# Minibinder design against a nuclear transport factor 2 family protein

The target is a nuclear transport factor 2 family protein from Gammaproteobacteria.

Target sequence: MTHDIAALTARVSALENERLVSACMHRYMRLCDDLNVDTDLQPLLELFTSDAVWEGEGDYYRKKLGRHIGVAAIGDMFARYTRPPAHFRFNLHVLGNEVIHVADNTAQGQWVLVQPSDFTSGLSHLNAAQINADFKFHNGHWRISHFRTRNLFSRAMSTPWQQGESVPVPPATTAKESTHE

Starting binder: SEYLRRLREVFREFQELLEEKGVEDSVETEEERRRFIEENREELEELARKYGVEDPYRYFLKALTFAYETGFLGDPDIELAEGDAEALEAYVER

Co-folded model of the target and the binder:
Amino acid sequence: MTHDIAALTARVSALENERLVSACMHRYMRLCDDLNVDTDLQPLLELFTSDAVWEGEGDYYRKKLGRHIGVAAIGDMFARYTRPPAHFRFNLHVLGNEVIHVADNTAQGQWVLVQPSDFTSGLSHLNAAQINADFKFHNGHWRISHFRTRNLFSRAMSTPWQQGESVPVPPATTAKESTHE
Amino acid sequence: SEYLRRLREVFREFQELLEEKGVEDSVETEEERRRFIEENREELEELARKYGVEDPYRYFLKALTFAYETGFLGDPDIELAEGDAEALEAYVER
Repeated sequence: MTHDIAALTARVSALENERLVSACMHRYMRLCDDLNVDTDLQPLLELFTSDAVWEGEGDYYRKKLGRHIGVAAIGDMFARYTRPPAHFRFNLHVLGNEVIHVADNTAQGQWVLVQPSDFTSGLSHLNAAQINADFKFHNGHWRISHFRTRNLFSRAMSTPWQQGESVPVPPATTAKESTHE
Repeated sequence: SEYLRRLREVFREFQELLEEKGVEDSVETEEERRRFIEENREELEELARKYGVEDPYRYFLKALTFAYETGFLGDPDIELAEGDAEALEAYVER
């Protein structure tokens, strides 16, 4: 393997682009966490190409989430969460198992999403999905050009997430029973 | 558990009604859900009598909210698993 400057520069650039694509997806998920009444959608929509497609994949999610073509249609989909009354008390998007491939000005990524939600209606929910996304580099930014989400599982919780309790102090956990008086 | 089995049955028939009425974007807010329940009162009262639901307005408003927010809206072919039936029971009892 050659270690000349051109080869090293190409390898560093590929790693930097993978990091930037990852950051784009993480910013998308953080902005989704923050969707609420009167949220300005512009930062979220700027993460997409103008011709981007956002869709549910598989028979179940295609029916439930639909297919939204173009950034305007994607904005209409997200706008429902900005109208009163508020829909979420919290809506967390946790990504794992990241795989990213960058080639020139395009990229492809895969994630597993785990999504605990708490609705203002009093319901709590846990969702998981496989995410596949395509990206394009344009004007110094990576943007989502195709977002596909497929359900892995979805489950309503019989016991709410206990919103509002104090964070427990992390104790030393022992194997002995806690019958100390 | 006979009670949870009955819950599954009434919810499945409610989903059939939702599918028949084509509810998707028309029940996104609580006010829209209340309107749907009021507009379909006779059919829901009949369903309530069939399964012994004592407060149909309250029950079906909560069931509709559950269906909308959990993704069970108008798809009677998706079975309500025992855990989701327990969640529905807990929600309607609140």

All structures and binding outcomes here are computed predictions rather than measurements.

## Mutant 1

The starting binder receives Glu69→Tyr and Phe72→His. Glu69, in helix 3, lies against target Phe119, Ser121 and Leu123 and hydrogen-bonds to the serine, while loop residue Phe72 grazes target Lys64.

The pair is predicted to improve binding greatly and is carried forward. Tyr69 loses the hydrogen bond but keeps those neighbours and reaches target His87; His72 makes no lasting contact. A ring probably suits this partly aromatic patch, though neither change is tested alone.

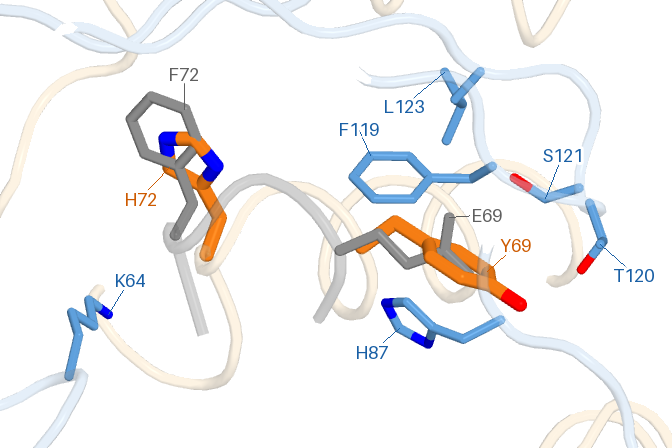
Glu69→Tyr and Phe72→His, with old side chains gray, new ones orange, and target residues including Lys64, His87 and Phe119 blue. Here and below, any dashes link polar atoms that lie close in one sampled model; the description keeps to bonds found in a majority of the models.

## Mutant 2

Tyr69→Val and Asp75→Thr replace the new ring and a loop aspartate that forms salt bridges with target Lys63 and Lys64.

Compared with the best design so far, affinity is expected to fall sharply. Val69 retains only target Phe119 and Leu123, and Thr75 hardly reaches Lys63, although the binder's Gly74 backbone gains a hydrogen bond to that lysine. Reduced packing and lost charge pairing may both contribute.

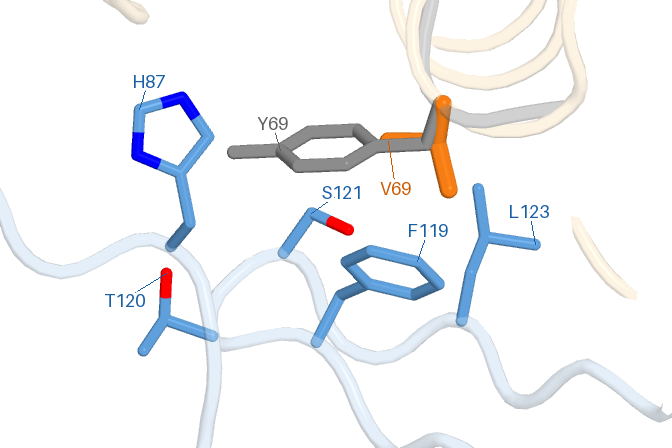
Tyr69→Val beside target His87, Phe119, Ser121 and Leu123.

## Mutant 3

This mutant combines Tyr3→Glu in helix 1 with Tyr57→Glu and Tyr69→Glu in helix 3. Only Tyr69 consistently touches the target, around His87 and Phe119.

The changes are predicted to impair binding severely. Glu69 hydrogen-bonds to target His87 and Ser121, but binder Gly71 loses its backbone hydrogen bond to target Lys64, and binder Asp84 its salt bridge to target Arg155. Polar contacts seem a poor substitute for the ring, though the other glutamates could affect the fold.

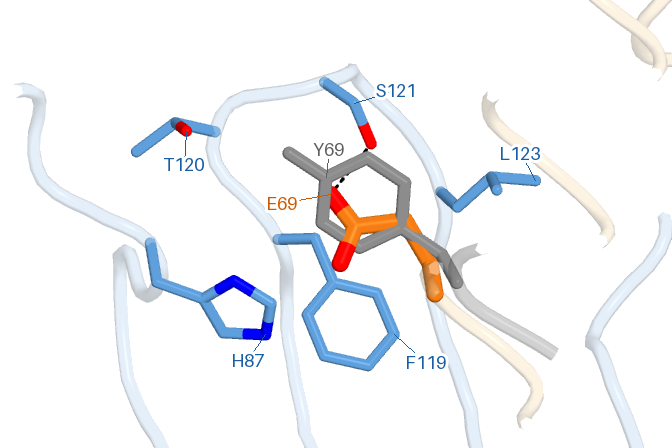
Tyr69→Glu with target His87, Phe119 and Ser121.

## Mutant 4

Ala81→Gln changes a loop residue that brushes target Arg155. Arg94→Val changes the binder's C-terminal residue, which hydrogen-bonds to the backbone of target Gly122 and rests on Pro160.

A large reduction in affinity is expected. The mutant cannot be placed reliably on the target, so its contacts are unknown. Valine lacks arginine's reach and side-chain hydrogen-bond donors, which is one plausible cause.

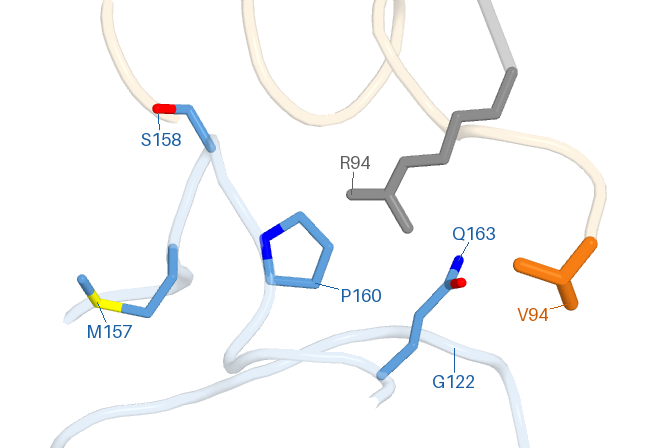
Arg94→Val laid onto the earlier design's pose, near target Gly122 and Pro160.

## Mutant 5

Ala87→Ser alters a helix 4 residue nestled against target Ala156, Met157 and Ser158, and Arg94→Trp replaces the arginine at target Gly122 and Pro160.

Together they are expected to reduce affinity substantially. Ser87 hydrogen-bonds to the target backbone at Ala156 and Ser158, but Trp94 finds no stable partner and binder Asp84 loses its salt bridge. The new bonds apparently do not offset these losses.

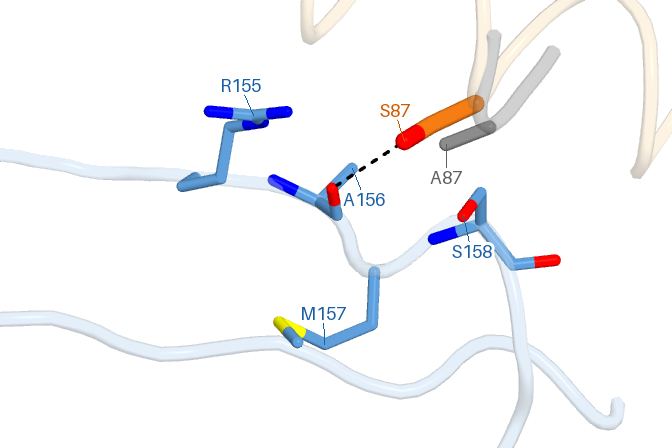
Ala87→Ser against target Arg155 through Ser158.

## Mutant 6

Helix 4 takes Gly83→Ser, Ala90→Ser and Glu93→Arg. Gly83 skims target Arg155 and Ala156, Ala90 sits on target Ser158, and Glu93 has no regular contact.

This set is predicted to impair binding. Ser90 adds a hydrogen bond to the backbone of target Ser158, while Ser83 stays marginal and Arg93 unengaged. Binder Asp84 loses its salt bridge, perhaps because the serines shift how the helix sits.

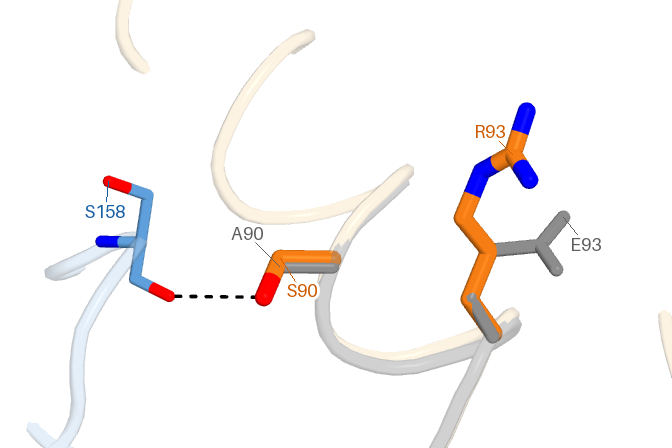
Ala90→Ser and Glu93→Arg with target Ser158.

## Mutant 7

The changes are Tyr68→Leu, Ala81→Leu and Arg94→Met. On the target, Tyr68 of helix 3 leans against His87, Ala81 grazes Arg155, and Arg94 holds Gly122 and Pro160.

Predicted binding is much poorer, and no dependable bound arrangement emerges. Methionine is long but cannot reproduce arginine's side-chain hydrogen bonding, which may matter, as may either leucine.

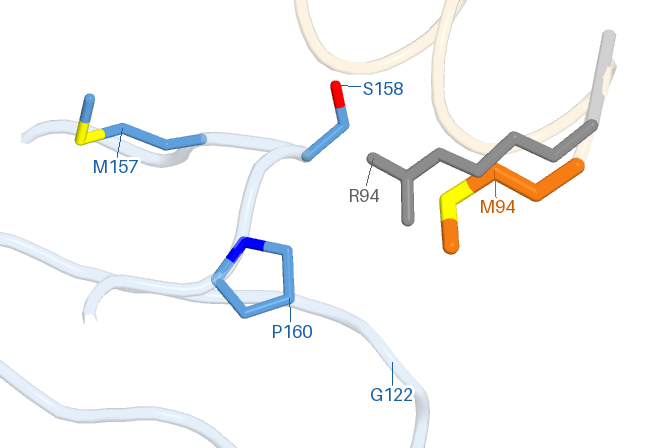
Arg94→Met with target Gly122 and Pro160.

## Mutant 8

Tyr69→Phe removes the hydroxyl from the ring that meets target His87, Phe119, Ser121 and Leu123. Asp77→Glu in a loop and Glu89→Leu in helix 4 alter residues without persistent target contacts.

The combination is expected to enhance affinity and becomes the best design so far. Phe69 keeps target His87, Phe119 and Ser121, Glu77 and Leu89 remain unengaged, and binder Gly71 loses its hydrogen bond to target Lys64. The hydroxyl appears dispensable, but the contacts do not explain the gain.

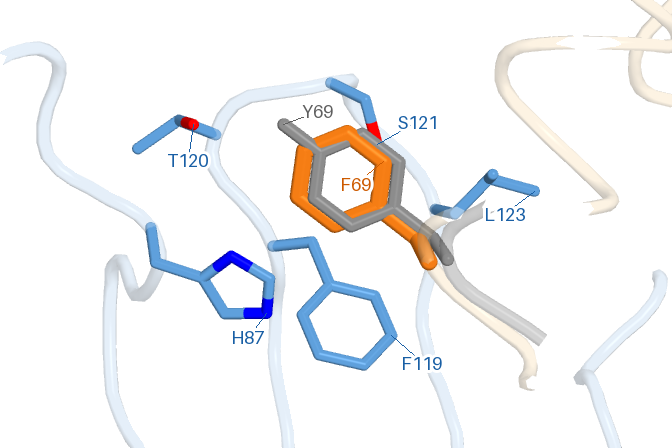
Tyr69→Phe among target His87, Phe119, Ser121 and Leu123.

## Mutant 9

Phe69→Asn removes the ring from target His87, Phe119 and Ser121, while Glu86→Pro alters a helix 4 residue just touching target Ser158.

These changes are predicted to impair binding heavily. Asn69 hydrogen-bonds to target Ser121 and meets Phe119 and Leu123 but misses His87, and binder Asp84 stops packing against target Arg155. Ring loss is a likely cost, and proline may also distort the helix.

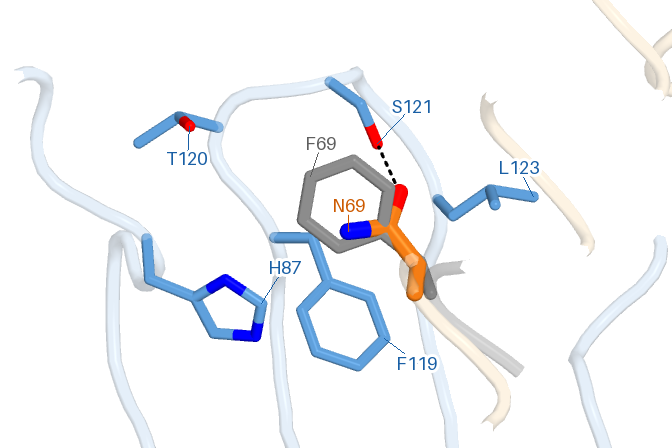
Phe69→Asn near target His87, Phe119 and Ser121.

## Mutant 10

Asp84→Phe is paired with Glu86→Asn. Asp84, in helix 4, forms a salt bridge with target Arg155 and a hydrogen bond to the Ala156 backbone; Glu86 only skims target Ser158.

Affinity is expected to drop steeply. Phe84 lies against target His125, Ser154 and Ala156, and Asn86 is disengaged. Binder Phe66, Thr70 and Ala87 lose their packing against target Ala156, His125 and Ser158, respectively, suggesting that the ring both removes a polar anchor and displaces its neighbours.

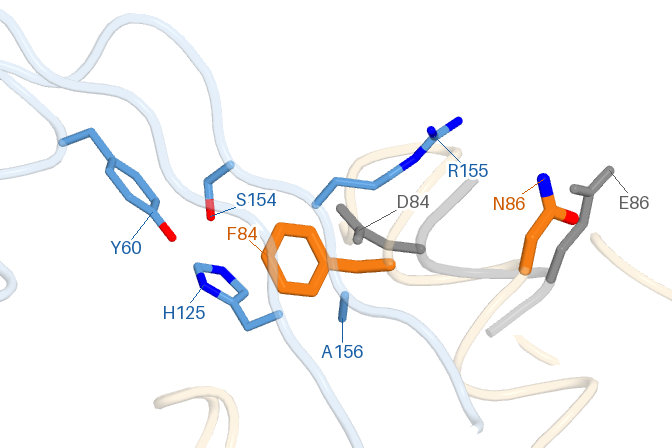
Asp84→Phe and Glu86→Asn with target His125, Ser154, Arg155 and Ala156.

## Mutant 11

Phe69→Asn, Ala90→Thr and Arg94→Phe alter the binder's contacts around target Phe119, Ser158 and Gly122, respectively.

The trio is predicted to impair binding greatly. Its placement on the target is uncertain, so no single change can be blamed, but the result agrees with earlier mutants that remove the ring at 69 or the arginine at 94.

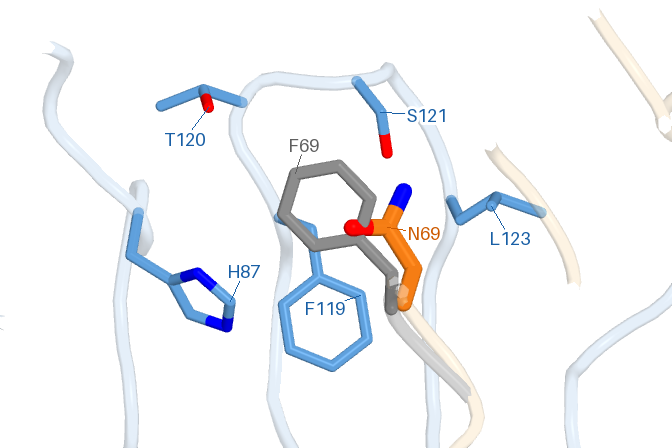
Phe69→Asn laid onto the earlier design's pose, beside target His87 and Phe119.

## Mutant 12

Asp75→Val and Asp84→Asn neutralize the partners of target Lys63 and Arg155, and Ala87→Phe enlarges the side chain facing target Ala156 through Ser158.

Much lower affinity is expected, and the prediction yields no trustworthy complex. Lost salt bridges and crowding at binder position 87 are both reasonable explanations.

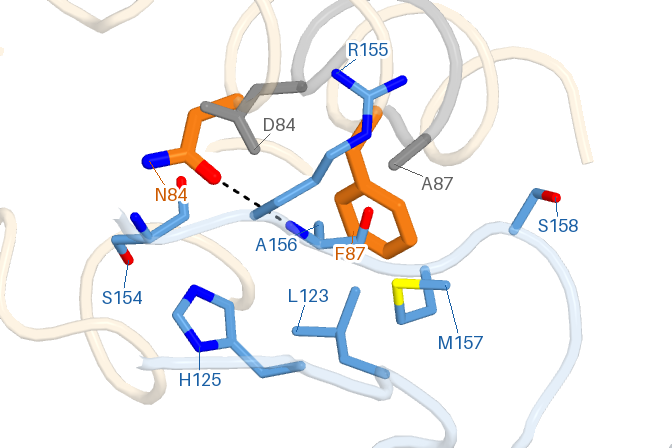
Ala87→Phe and Asp84→Asn with target Arg155 through Ser158.

## Mutant 13

This mutant carries Phe69→Tyr, Thr70→Phe and Glu86→Lys. On the target, Phe69 occupies the Phe119 patch, its helix 3 neighbour Thr70 touches His125, and Glu86 brushes Ser158.

A major loss of binding is predicted. Tyr69 regains target Leu123, Phe70 spreads across target Leu123, Ser124, His125 and Ala156, and Lys86 stays peripheral. Binder Asp84 no longer packs against target Arg155. Since tyrosine at 69 is tolerated in mutant 1, bulk at 70 or charge reversal at 86 probably adds to the cost.

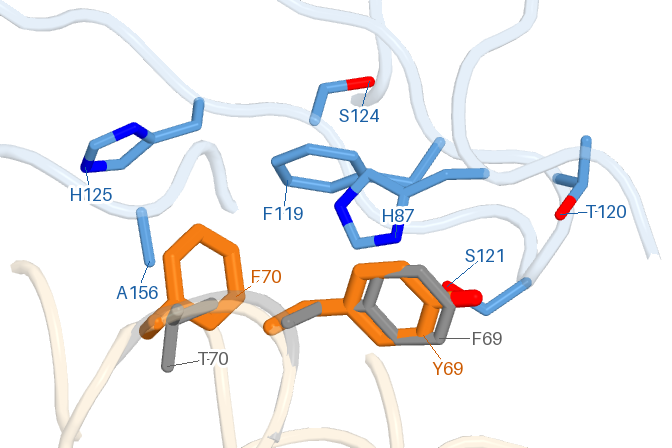
Phe69→Tyr and Thr70→Phe with target His87, Phe119, His125 and Ala156.

## Mutant 14

Asp25→Asn changes a loop residue with no stable target contact. Tyr68→Phe changes one that hydrogen-bonds to target Arg80 and rests against His87.

Predicted binding is essentially unchanged, and the changes are not kept. Phe68 retains target His87 without the Arg80 bond, while the binder's Gly71 backbone gains a hydrogen bond to target Lys64. The hydroxyl at 68 seems to contribute little.

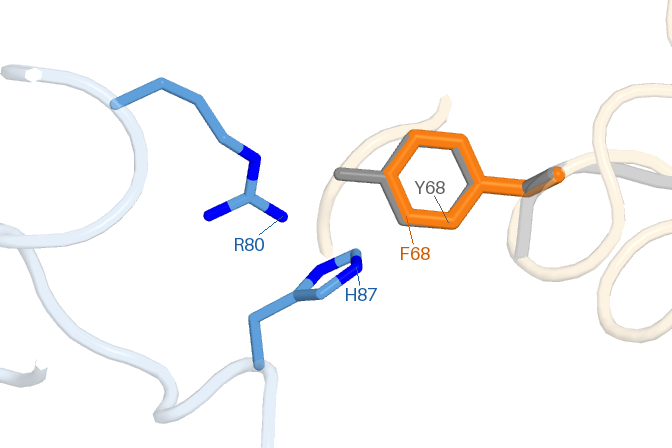
Tyr68→Phe beside target Arg80 and His87.

## Mutant 15

Asp75→Phe, Ala87→Leu and Tyr91→Ile come together. Asp75 pairs with target Lys63, and Ala87 faces target Ala156 through Ser158. Tyr91, in helix 4, hydrogen-bonds to the target's Ser121 backbone and touches Leu123.

The changes are expected to reduce affinity drastically. No reliable binding geometry is found, leaving lost polar contacts and excess bulk at 87 as possible causes.

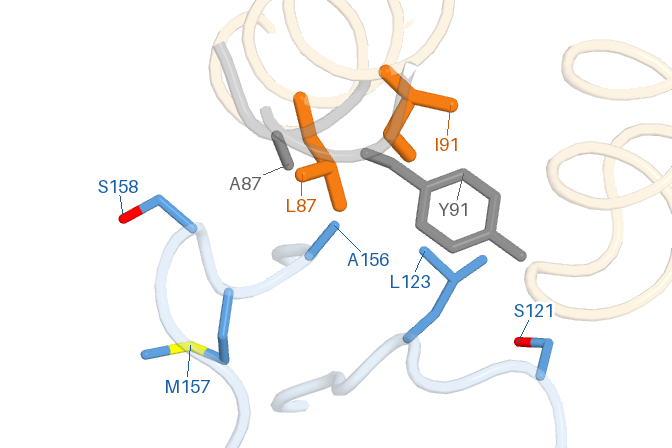
Ala87→Leu and Tyr91→Ile with target Ser121, Leu123 and Ala156 through Ser158.

## Mutant 16

Phe66→Met replaces a helix 3 ring lying on target Leu123 and Ala156. Gly71→Thr replaces a loop glycine whose backbone hydrogen-bonds to target Tyr60.

The pair is predicted to impair binding. Met66 keeps only target Leu123, and Thr71 has no lasting contact. Methionine may cover the surface less fully, and threonine may disfavor a loop shape that glycine allows.

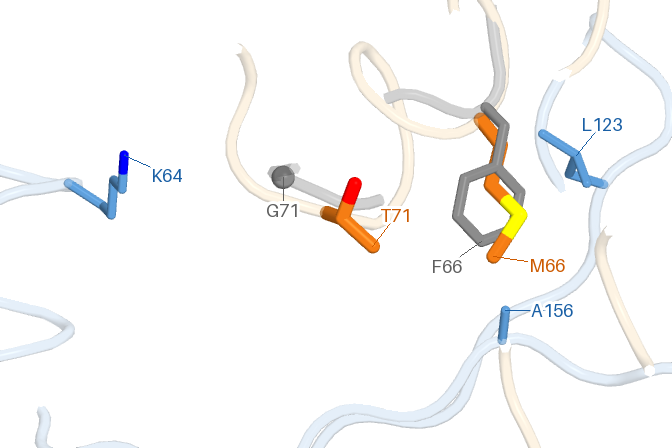
Phe66→Met and Gly71→Thr with target Lys64, Leu123 and Ala156.

## What the predictions favor

The best design overall is mutant 8, which carries Glu69→Phe, Phe72→His, Asp77→Glu and Glu89→Leu relative to the start. Its interface is confidently modelled, and it is predicted to bind far better than the starting binder.

Final sequence: SEYLRRLREVFREFQELLEEKGVEDSVETEEERRRFIEENREELEELARKYGVEDPYRYFLKALTFAYFTGHLGDPEIELAEGDAEALLAYVER

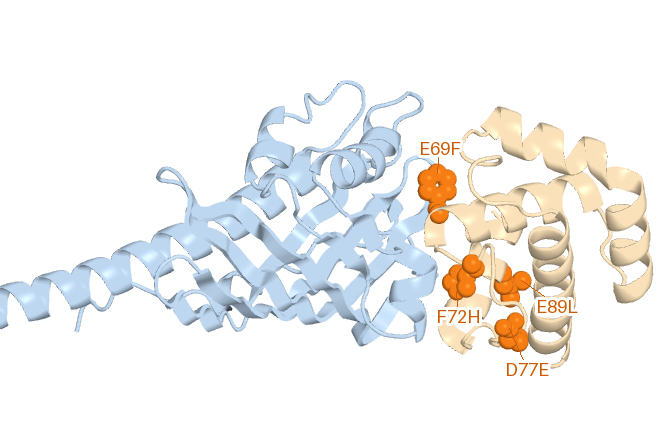
The final complex, with the target pale blue, the binder pale orange and side chains that differ from the start as orange spheres.

The predictions favor an aromatic ring at binder position 69, against target His87, Phe119 and Ser121. Nearby, they favor keeping Phe66 on target Leu123 and Ala156, a compact Thr70 on target His125, and Gly71 by target Tyr60. Either tyrosine or phenylalanine serves at 68.

Charged binder residues appear to anchor the rest: Asp75 at target Lys63, Asp84 at target Arg155, and Arg94 at target Gly122 and Pro160. Helix 4 fares best with small alanines at 87 and 90 along target Ala156 through Ser158, and with Tyr91 reaching the target's Ser121 backbone. Binder Glu28 and Thr29 meet target Arg83 and Pro85 but are untested.

Because every mutant combines changes, these preferences are inferences. The predictions argue against non-aromatic residues at 69, bulky ones at 70, 84 or 87, and giving up the charged anchors, even when a mutant gains hydrogen bonds or packing in exchange.